Shaping a minibinder against a bacterial cytoplasmic protein

The target, a cytoplasmic protein from a Pseudomonadota bacterium: MVVGVCRLSLHFADSSSLKAKRQRLRRIVERCRSRFNAAVAEVADQDSWQRATVGVSVVGNAEAHVHSMLDGLLRFVEDLYLGQVLSTEREILHYSDDEELDPGLEVEGFEGWEPEEIRR

The starting binder, 69 residues long: MSRGARVLELLLDIAEYEVRRDPGSEAAFRIMEAIRAALRKAERSGRDVEELRREFERLLREARRRRRQ

Predicted starting complex, target first:
């Protein structure tokens, strides 16, 4: 199992309220979750009018594929024109078979995510 | 704080949001599995992640509870 986790720092230069920022941020989050089947959340800067820190997690079978998904997600966020990506911080994590096999966790989630949308 | 603990905290923050929004989603299940794998790796390396494991187990119970509703 390969896990990509990314922290995005966003700036909303013309946002003049928490409501304005949160409205734009909600659209970014929902669009990313739908397009990439990724886990996406605001993880810091919740009280800032113009900044947000967004966490993203994706799971795949290969490091190159996970990088490709994160790269595609970052470009998608930029192309929404809802805010500016100031910086990104990315971690790629590899886990062995015995770390993945957990008798207490059901595997219902695995069937739902397929990397078909990033196929070459 | 170690790099592994920082990543676990980020994953848990994301997972809590997903569980609250859509506990039955594929994204919620997959991030919970990633956290479990990360905890097992940290524990096998001798790292003290007991607080993070307790937080994960609380979140897993929360996810199961929300799916029932």
């Amino acid at each position: 199992m390969v896990v990509g986790v990314c922290r995005l720092s966003l700036h909303f230069a013309d946002s003049s309220s928490l409501k304005a920022k949160r409205q734009r941020l909600r659209r970014i989050v929902e669009r990313c979750r739908s397009r990439f089947n990724a886990a996406v959340a605001e993880v810091a800067d919740q009280d800032s009018w113009q900044r947000a820190t967004v966490g993203v997690s994706v799971v795949g079978n290969a490091e190159a594929h996970v990088h490709s998904m994160l790269d595609g997600l970052l470009r998608f966020v930029e192309d929404l024109y809802l805010g500016q990506v100031l910086s990104t911080e990315r971690e790629i994590l590899h886990y062995s078979d015995d770390e993945e096999l957990d008798p207490g966790l059901e595997v219902e989630g695995f069937e739902g995510w397929e990397p078909e949308e990033i196929r070459r | 704080m170690s790099r592994g603990a920082r990543v676990l905290e980020l994953l848990l923050d994301i997972a809590e949001y997903e569980v609250r929004r859509d506990p039955g989603s594929e994204a919620a299940f997959r991030i919970m599995e990633a956290i479990r794998a990360a905890l097992r790796k940290a524990e096998r390396s001798g790292r003290d992640v007991e607080e993070l494991r307790r937080e994960f187990e609380r979140l897993l119970r929360e996810a199961r509870r929300r799916r029932r509703q």

The site is a face of the target's beta sheet that includes Val3, Val5, Ala39, Val43, Gly55, Ser57, Leu93 and Tyr95, bordered by charged residues such as Arg33 and Glu91. The binder lays its first two helices across it. All structures and outcomes here are computed, and none is measured in an assay.

A variant puts isoleucine in place of the binder's Leu10, which rests on target Val5 and Val43, and glutamate in place of Ala27, which meets target Ala39. Is predicted binding better after these edits, or not? Not. It's far worse, and the binder has no reliable placement. Isoleucine branches close to the backbone and glutamate brings charge to a nonpolar contact, so either could spoil the fit.

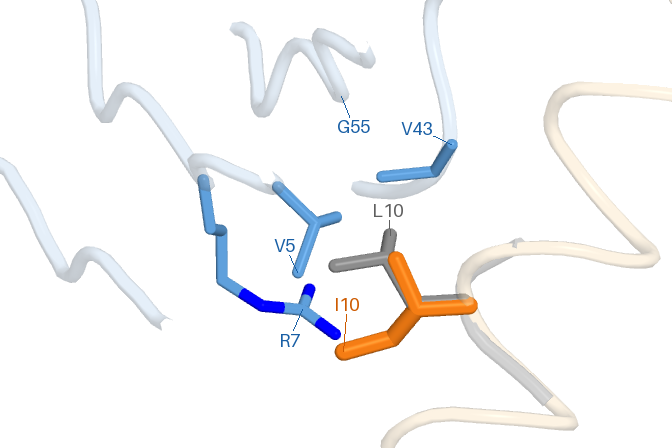
Isoleucine in place of Leu10 near target Val5, Arg7, Val43 and Gly55, with the old side chain gray, the new one orange and the target's residues blue. Here and below, any dashes link polar atoms that lie close in one sampled model; the text counts only contacts that most of the models share.

Take aspartate in place of both Glu26, which grazes target Asn37 and Phe110, and Met32, which has no lasting contact. Is modelled binding worse or better? Much worse, with no dependable docking. Such faint contacts don't explain it, though aspartate is a poor helix former and may unsettle the second helix.

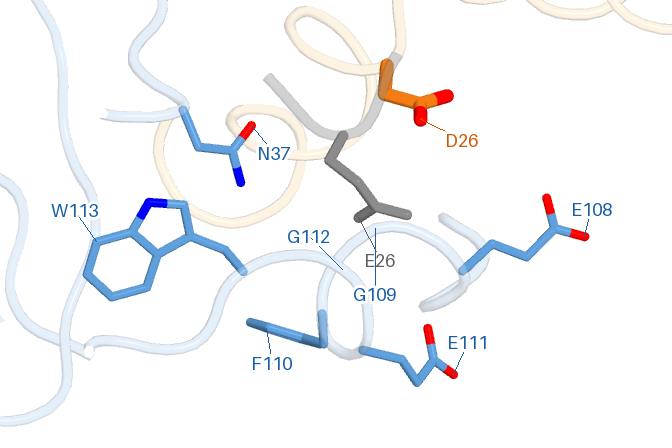
Aspartate in place of Glu26, near target Asn37, Phe110 and Trp113.

The binder's Lys41 hydrogen-bonds to the backbone of target His94 and lies against Tyr95 and Glu99. Is predicted binding lost with glutamine in place of Lys41? No, it's preserved, and the starting design stays the best so far. Glutamine keeps only the Tyr95 contact, while binder Glu26 picks up target Ile118. The lysine's charge and hydrogen bond seem dispensable here.

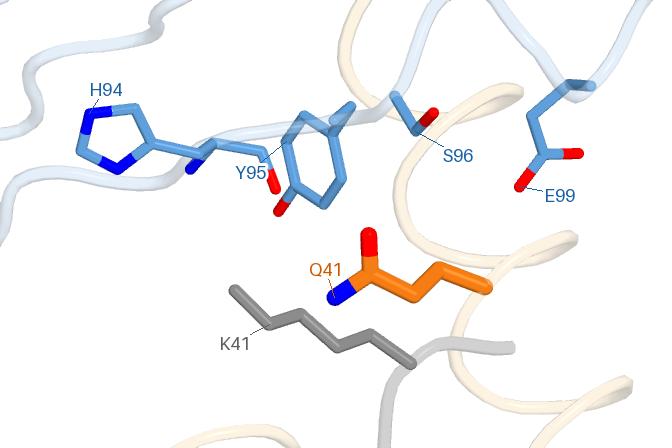
Glutamine in place of Lys41, with target His94, Tyr95, Ser96 and Glu99.

The binder's Ala38 touches target Tyr95. Is computed binding better after putting leucine in place of Ala38, or not? Better, yes, and this becomes the best design so far. Leucine reaches target Leu93, and the binder shifts so that its Ala34 meets Tyr95. Some contacts go, including a hydrogen bond from binder Glu18 to the backbone of target Val40. The larger nonpolar side chain probably repays that by covering hydrophobic surface that alanine cannot reach.

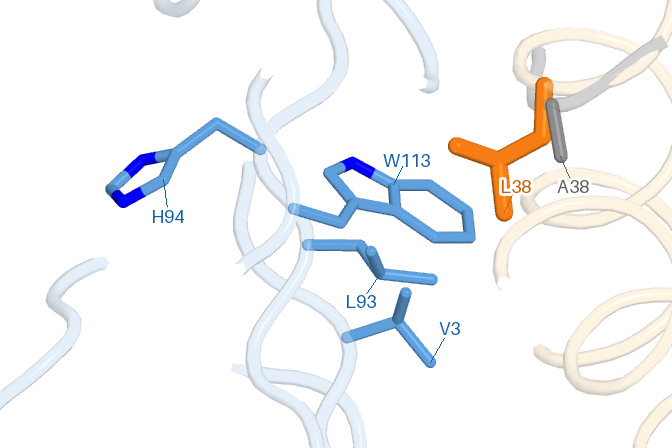
Leucine in place of Ala38, with target Val3, Leu93, His94 and Trp113.

Now try leucine in place of Asp13, which brushes target Ala41 and Val43, and serine in place of Ile14, which sits on target Ala39, Gly55, Val56 and Ser57. Is predicted binding worse or better? Far worse, and the binder finds no convincing position. The serine is the likelier cause, since a small polar group would leave this flat stretch of sheet uncovered, but the leucine may contribute.

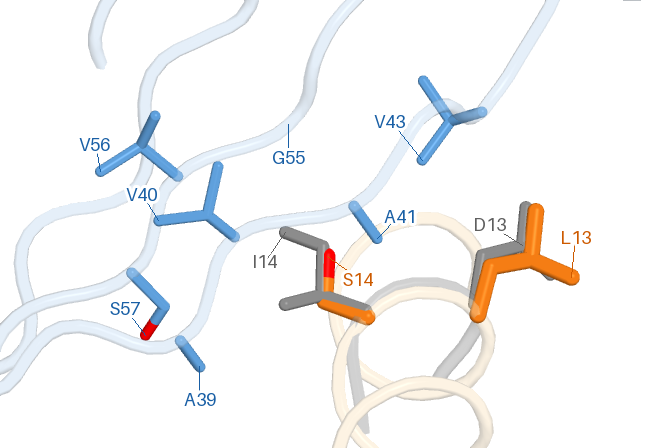
Serine in place of Ile14 and leucine in place of Asp13, with target Ala39, Ala41, Val43, Gly55 and Ser57.

A variant has phenylalanine in place of Leu8, which makes no regular contact, and valine in place of Glu18, which forms a salt bridge with target Arg33. Is modelled binding lost? No, it's gained, and both edits are carried forward. Val18 settles against target Ala39, while Phe8 still has no steady partner. As the binder shifts, its Tyr17 gains target Val40 and Glu42, and its Arg21 moves away from the like-charged Arg33. Nonpolar packing may be worth more here than an exposed salt bridge, although neither edit is tested alone.

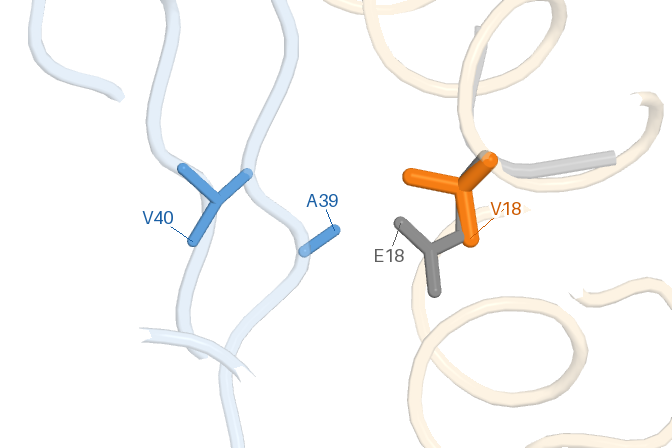
Valine in place of Glu18, with target Ala39 and Val40.

Consider serine in place of Ala28, asparagine in place of Arg40 and leucine in place of Lys41. Ala28 skims target Trp113, Arg40 skims target Glu99 and Glu100, and Lys41 bonds to the target's His94 backbone. Is predicted binding better after these edits, or not? Not. It's much worse, with no trustworthy placement. Leucine cannot make that hydrogen bond, but the earlier glutamine gave it up harmlessly. Removing positive charge beside an acidic loop, or weakening the helix with serine and asparagine, may matter more.

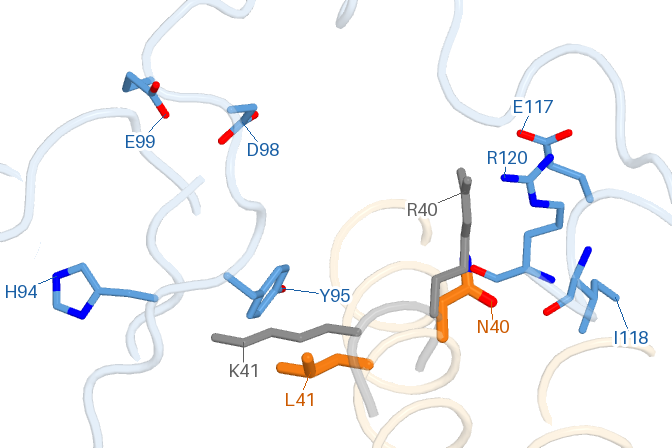
Asparagine in place of Arg40 and leucine in place of Lys41, with target His94, Tyr95, Asp98 and Glu99.

The binder's Tyr17 lies along target Val40, Ala41 and Glu42. Is computed binding worse or better with tryptophan in place of Tyr17? Worse, by a wide margin. Tryptophan keeps Ala41 and reaches target Val29 but loses the other contacts, and binder Ile14 parts from target Ser57. The bigger ring plausibly disturbs how the first helix sits on the sheet.

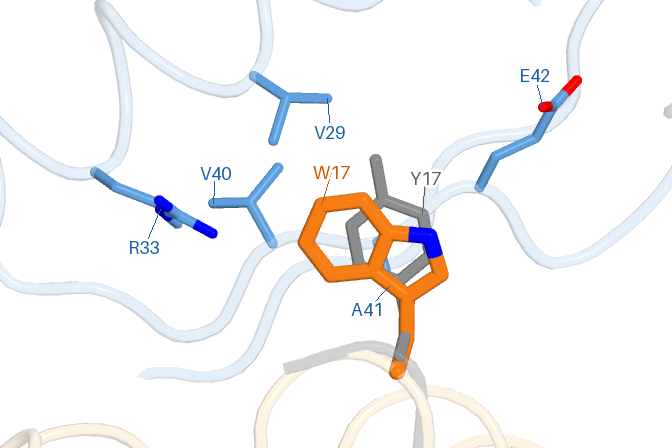
Tryptophan in place of Tyr17, with target Val29, Arg33, Val40, Ala41 and Glu42.

Here valine goes in place of Ile14, now covering target Ala39, Ala41, Gly55, Val56 and Ser57, and isoleucine in place of Glu57, away from the interface on the binder's third helix. Is predicted binding lost? Yes, it declines steeply, and no reliable docking remains. Valine is only one carbon shorter, yet as with serine, shrinking position 14 accompanies a collapse. This suggests isoleucine's full length matters, though an effect of the distant edit on the fold cannot be excluded.

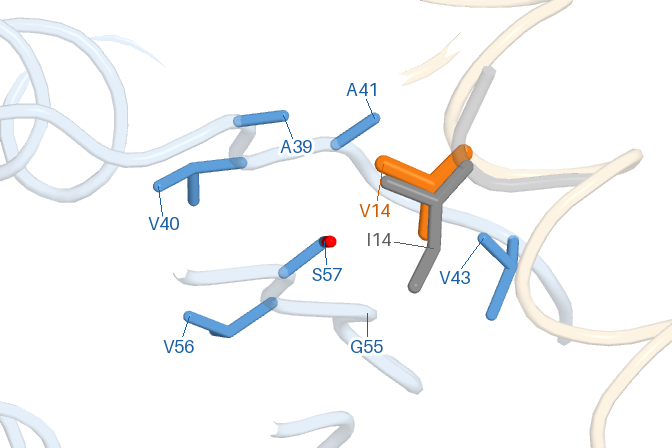
Valine in place of Ile14, with target Ala39, Ala41, Gly55, Val56 and Ser57.

The binder's Ala37 rests against target Tyr95. Is modelled binding better after putting leucine in place of Ala37, or not? Not. It's far worse, and the binder's position becomes uncertain. As this design sits, there may be too little room beside the tyrosine for a larger side chain.

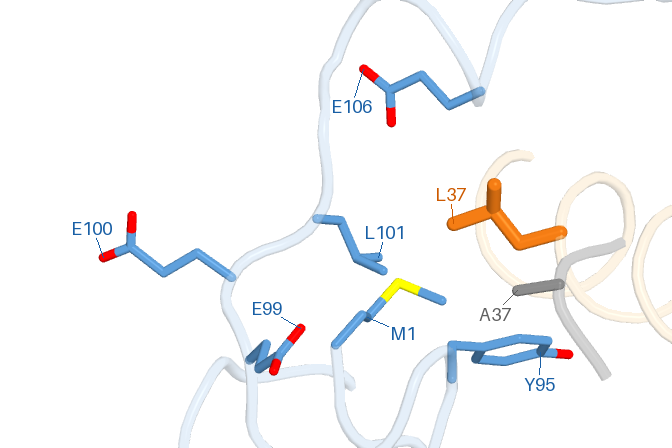
Leucine in place of Ala37, with target Met1, Tyr95, Glu99 and Glu106.

A variant combines glycine in place of Tyr17, glutamine in place of Lys41 and arginine in place of Ser45. Tyr17 contacts target Val40, Ala41 and Glu42, Lys41 bonds to the target's His94 backbone, and Ser45 has no regular partner. Is predicted binding worse or better? Better, and all three edits join the best design so far. Arg45 forms a salt bridge with target Glu111, Gln41 keeps the backbone bond and meets target Glu106, and Gly17 only grazes target Arg33 and Ala41. The binder shifts, bringing its Phe8 onto target Phe110 and its Arg30 into a hydrogen bond with the backbone of target Val59, though binder Asp22 loses a salt bridge to Arg33. The new charge pair and the relief of bulk at 17 are both plausible causes, and cannot be separated.

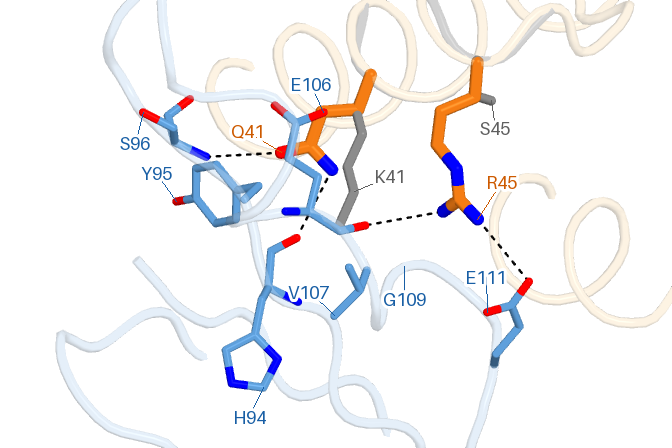
Glutamine in place of Lys41 and arginine in place of Ser45, with target His94, Tyr95, Glu106 and Glu111.

Take alanine in place of Asp13, which touches target Val43, arginine in place of Glu26, which hydrogen-bonds to target Asn37, and leucine in place of Ala37, beside target Tyr95. Is computed binding lost? No, it's preserved, and the best design so far stands. Ala13 still meets Val43, Arg26 has no stable partner, and Leu37 touches target Met1 as well as Tyr95. The binder shifts, its Phe29 and Met32 gaining target Trp113 while its Phe8 leaves Phe110. Gains and losses appear to cancel.

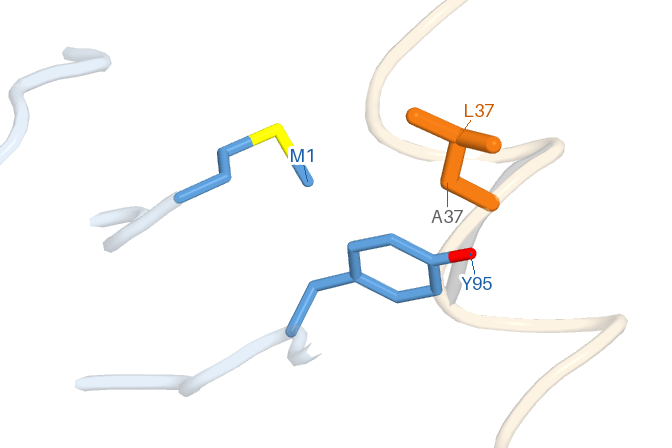
Leucine in place of Ala37, with target Met1 and Tyr95.

Is predicted binding better after putting only leucine in place of Ala37, against target Tyr95, or not? Not better; about the same, so the edit is left behind. Leucine again adds target Met1, but the binder moves, and its Phe8, Ala27 and Arg30 lose their packing against target Phe110, Ala39 and Val59. The same edit was very costly before positions 17, 41 and 45 changed, so room at 37 seems to depend on how the rest of the binder sits.

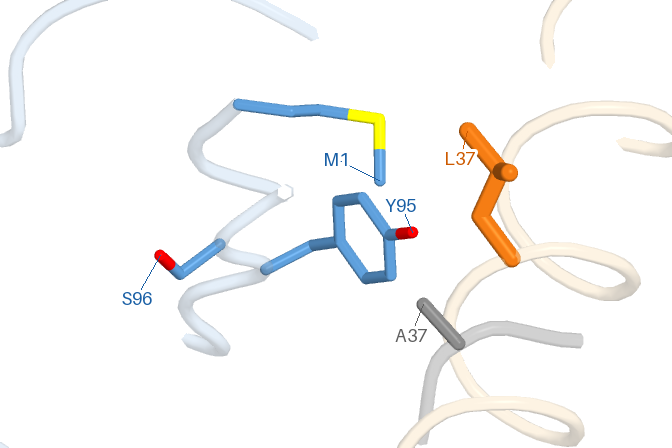
Leucine in place of Ala37, with target Met1, Tyr95 and Ser96.

The binder's Val7 leans on target Glu91. Is modelled binding worse or better with leucine in place of Val7? Neither; essentially unchanged, and valine stays. Leucine touches the same glutamate and finds no new partner, so its extra carbon apparently covers nothing useful.

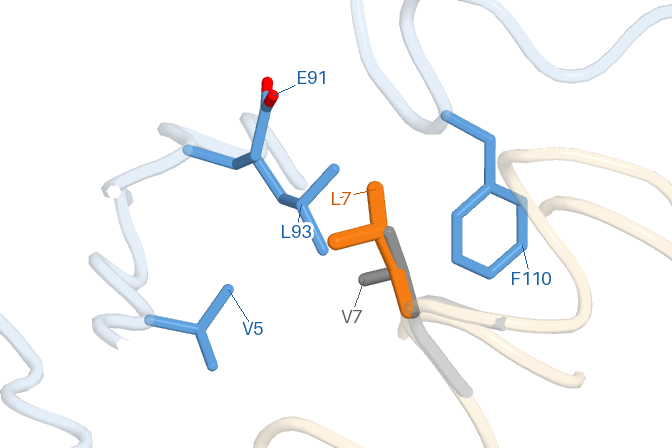
Leucine in place of Val7, with target Val5, Glu91, Leu93 and Phe110.

The binder's Glu26 touches target Asn37 and hydrogen-bonds to it. Is predicted binding lost with just arginine in place of Glu26? No, it holds about level, and the edit is not kept. Arginine only brushes Asn37. That hydrogen bond probably adds little, as is common where water can compete for both partners.

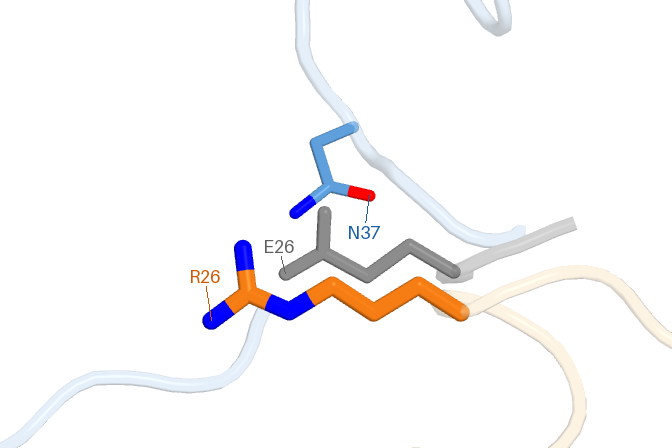
Arginine in place of Glu26, with target Asn37.

Now combine leucine in place of Val7, arginine in place of Glu26 and leucine in place of Ala37, whose old partners are target Glu91, Asn37 and Tyr95 respectively. Is computed binding better after these edits, or not? Not better; about unchanged, and none is adopted. Each new side chain behaves as it does alone. Binder Leu38 gains target Met1 and Val3, while binder Ala34 trades Val3 and Tyr95 for Met1 and Phe8 leaves target Phe110. Contacts seem to be rearranged without net benefit.

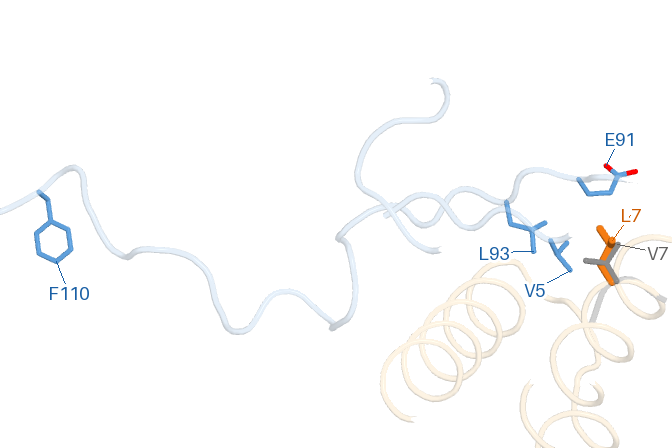
Leucine in place of Val7, with target Val5, Glu91, Leu93 and Phe110.

A variant has glutamate in place of Asp13, next to target Val43, and valine in place of Ile31, which spans target Ala39 and Ser57. Is predicted binding worse or better? Worse, and both edits are dropped. Glu13 keeps Val43, but Val31 no longer reaches Ser57, and binder Gln41 loses its bond to the target's His94 backbone. Since position 13 accepted alanine in another variant, the shorter side chain at 31 is the likelier cause, though it is not isolated.

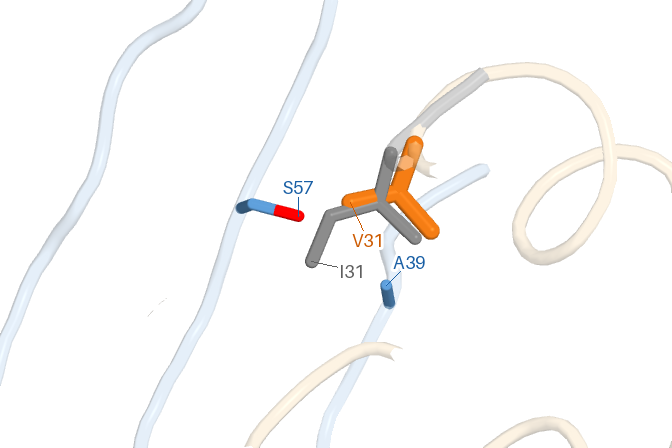
Valine in place of Ile31, with target Ala39 and Ser57.

The best design overall carries Phe8, Gly17, Val18, Leu38, Gln41 and Arg45. It is predicted to bind far better than the start, with a confidently modelled interface.

Its sequence: MSRGARVFELLLDIAEGVVRRDPGSEAAFRIMEAIRALLRQAERRGRDVEELRREFERLLREARRRRRQ

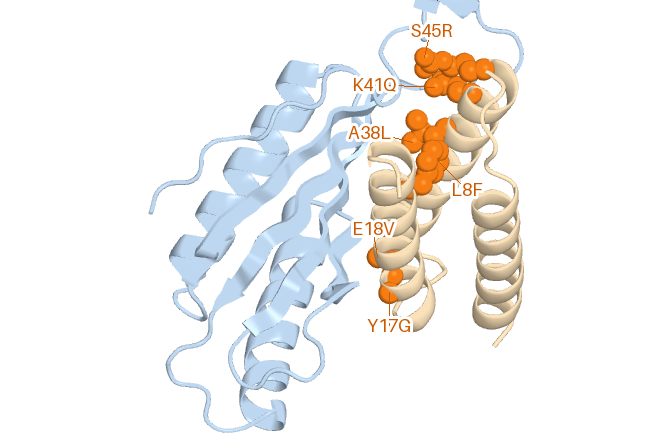
The whole final complex, with the target pale blue, the binder pale orange and the side chains that differ from the start as orange spheres.

The predictions favor a binder that covers this sheet with closely fitted nonpolar side chains. Binder Ile14 and Ile31 lie over target Ala39 and Ser57, Leu10 and Leu11 meet target Val5, and Ala27 and Val18 flank target Ala39. Leucine at 38, reaching target Leu93 and Tyr95, is the one edit predicted to help on its own. At the rim, the favored design offers Gln41 to the target's His94 backbone, Arg45 to Glu111 and Phe8 to Phe110, though their separate worth is unknown.

The predictions argue against tryptophan at 17 and, less certainly because other edits came along, against shortening 14 or 31, isoleucine at 10, charge at 27, and aspartate, serine or asparagine in the second helix. Leucine at 7 and arginine at 26 are tolerated without gain, while leucine at 37 is neutral or very costly depending on the rest of the design.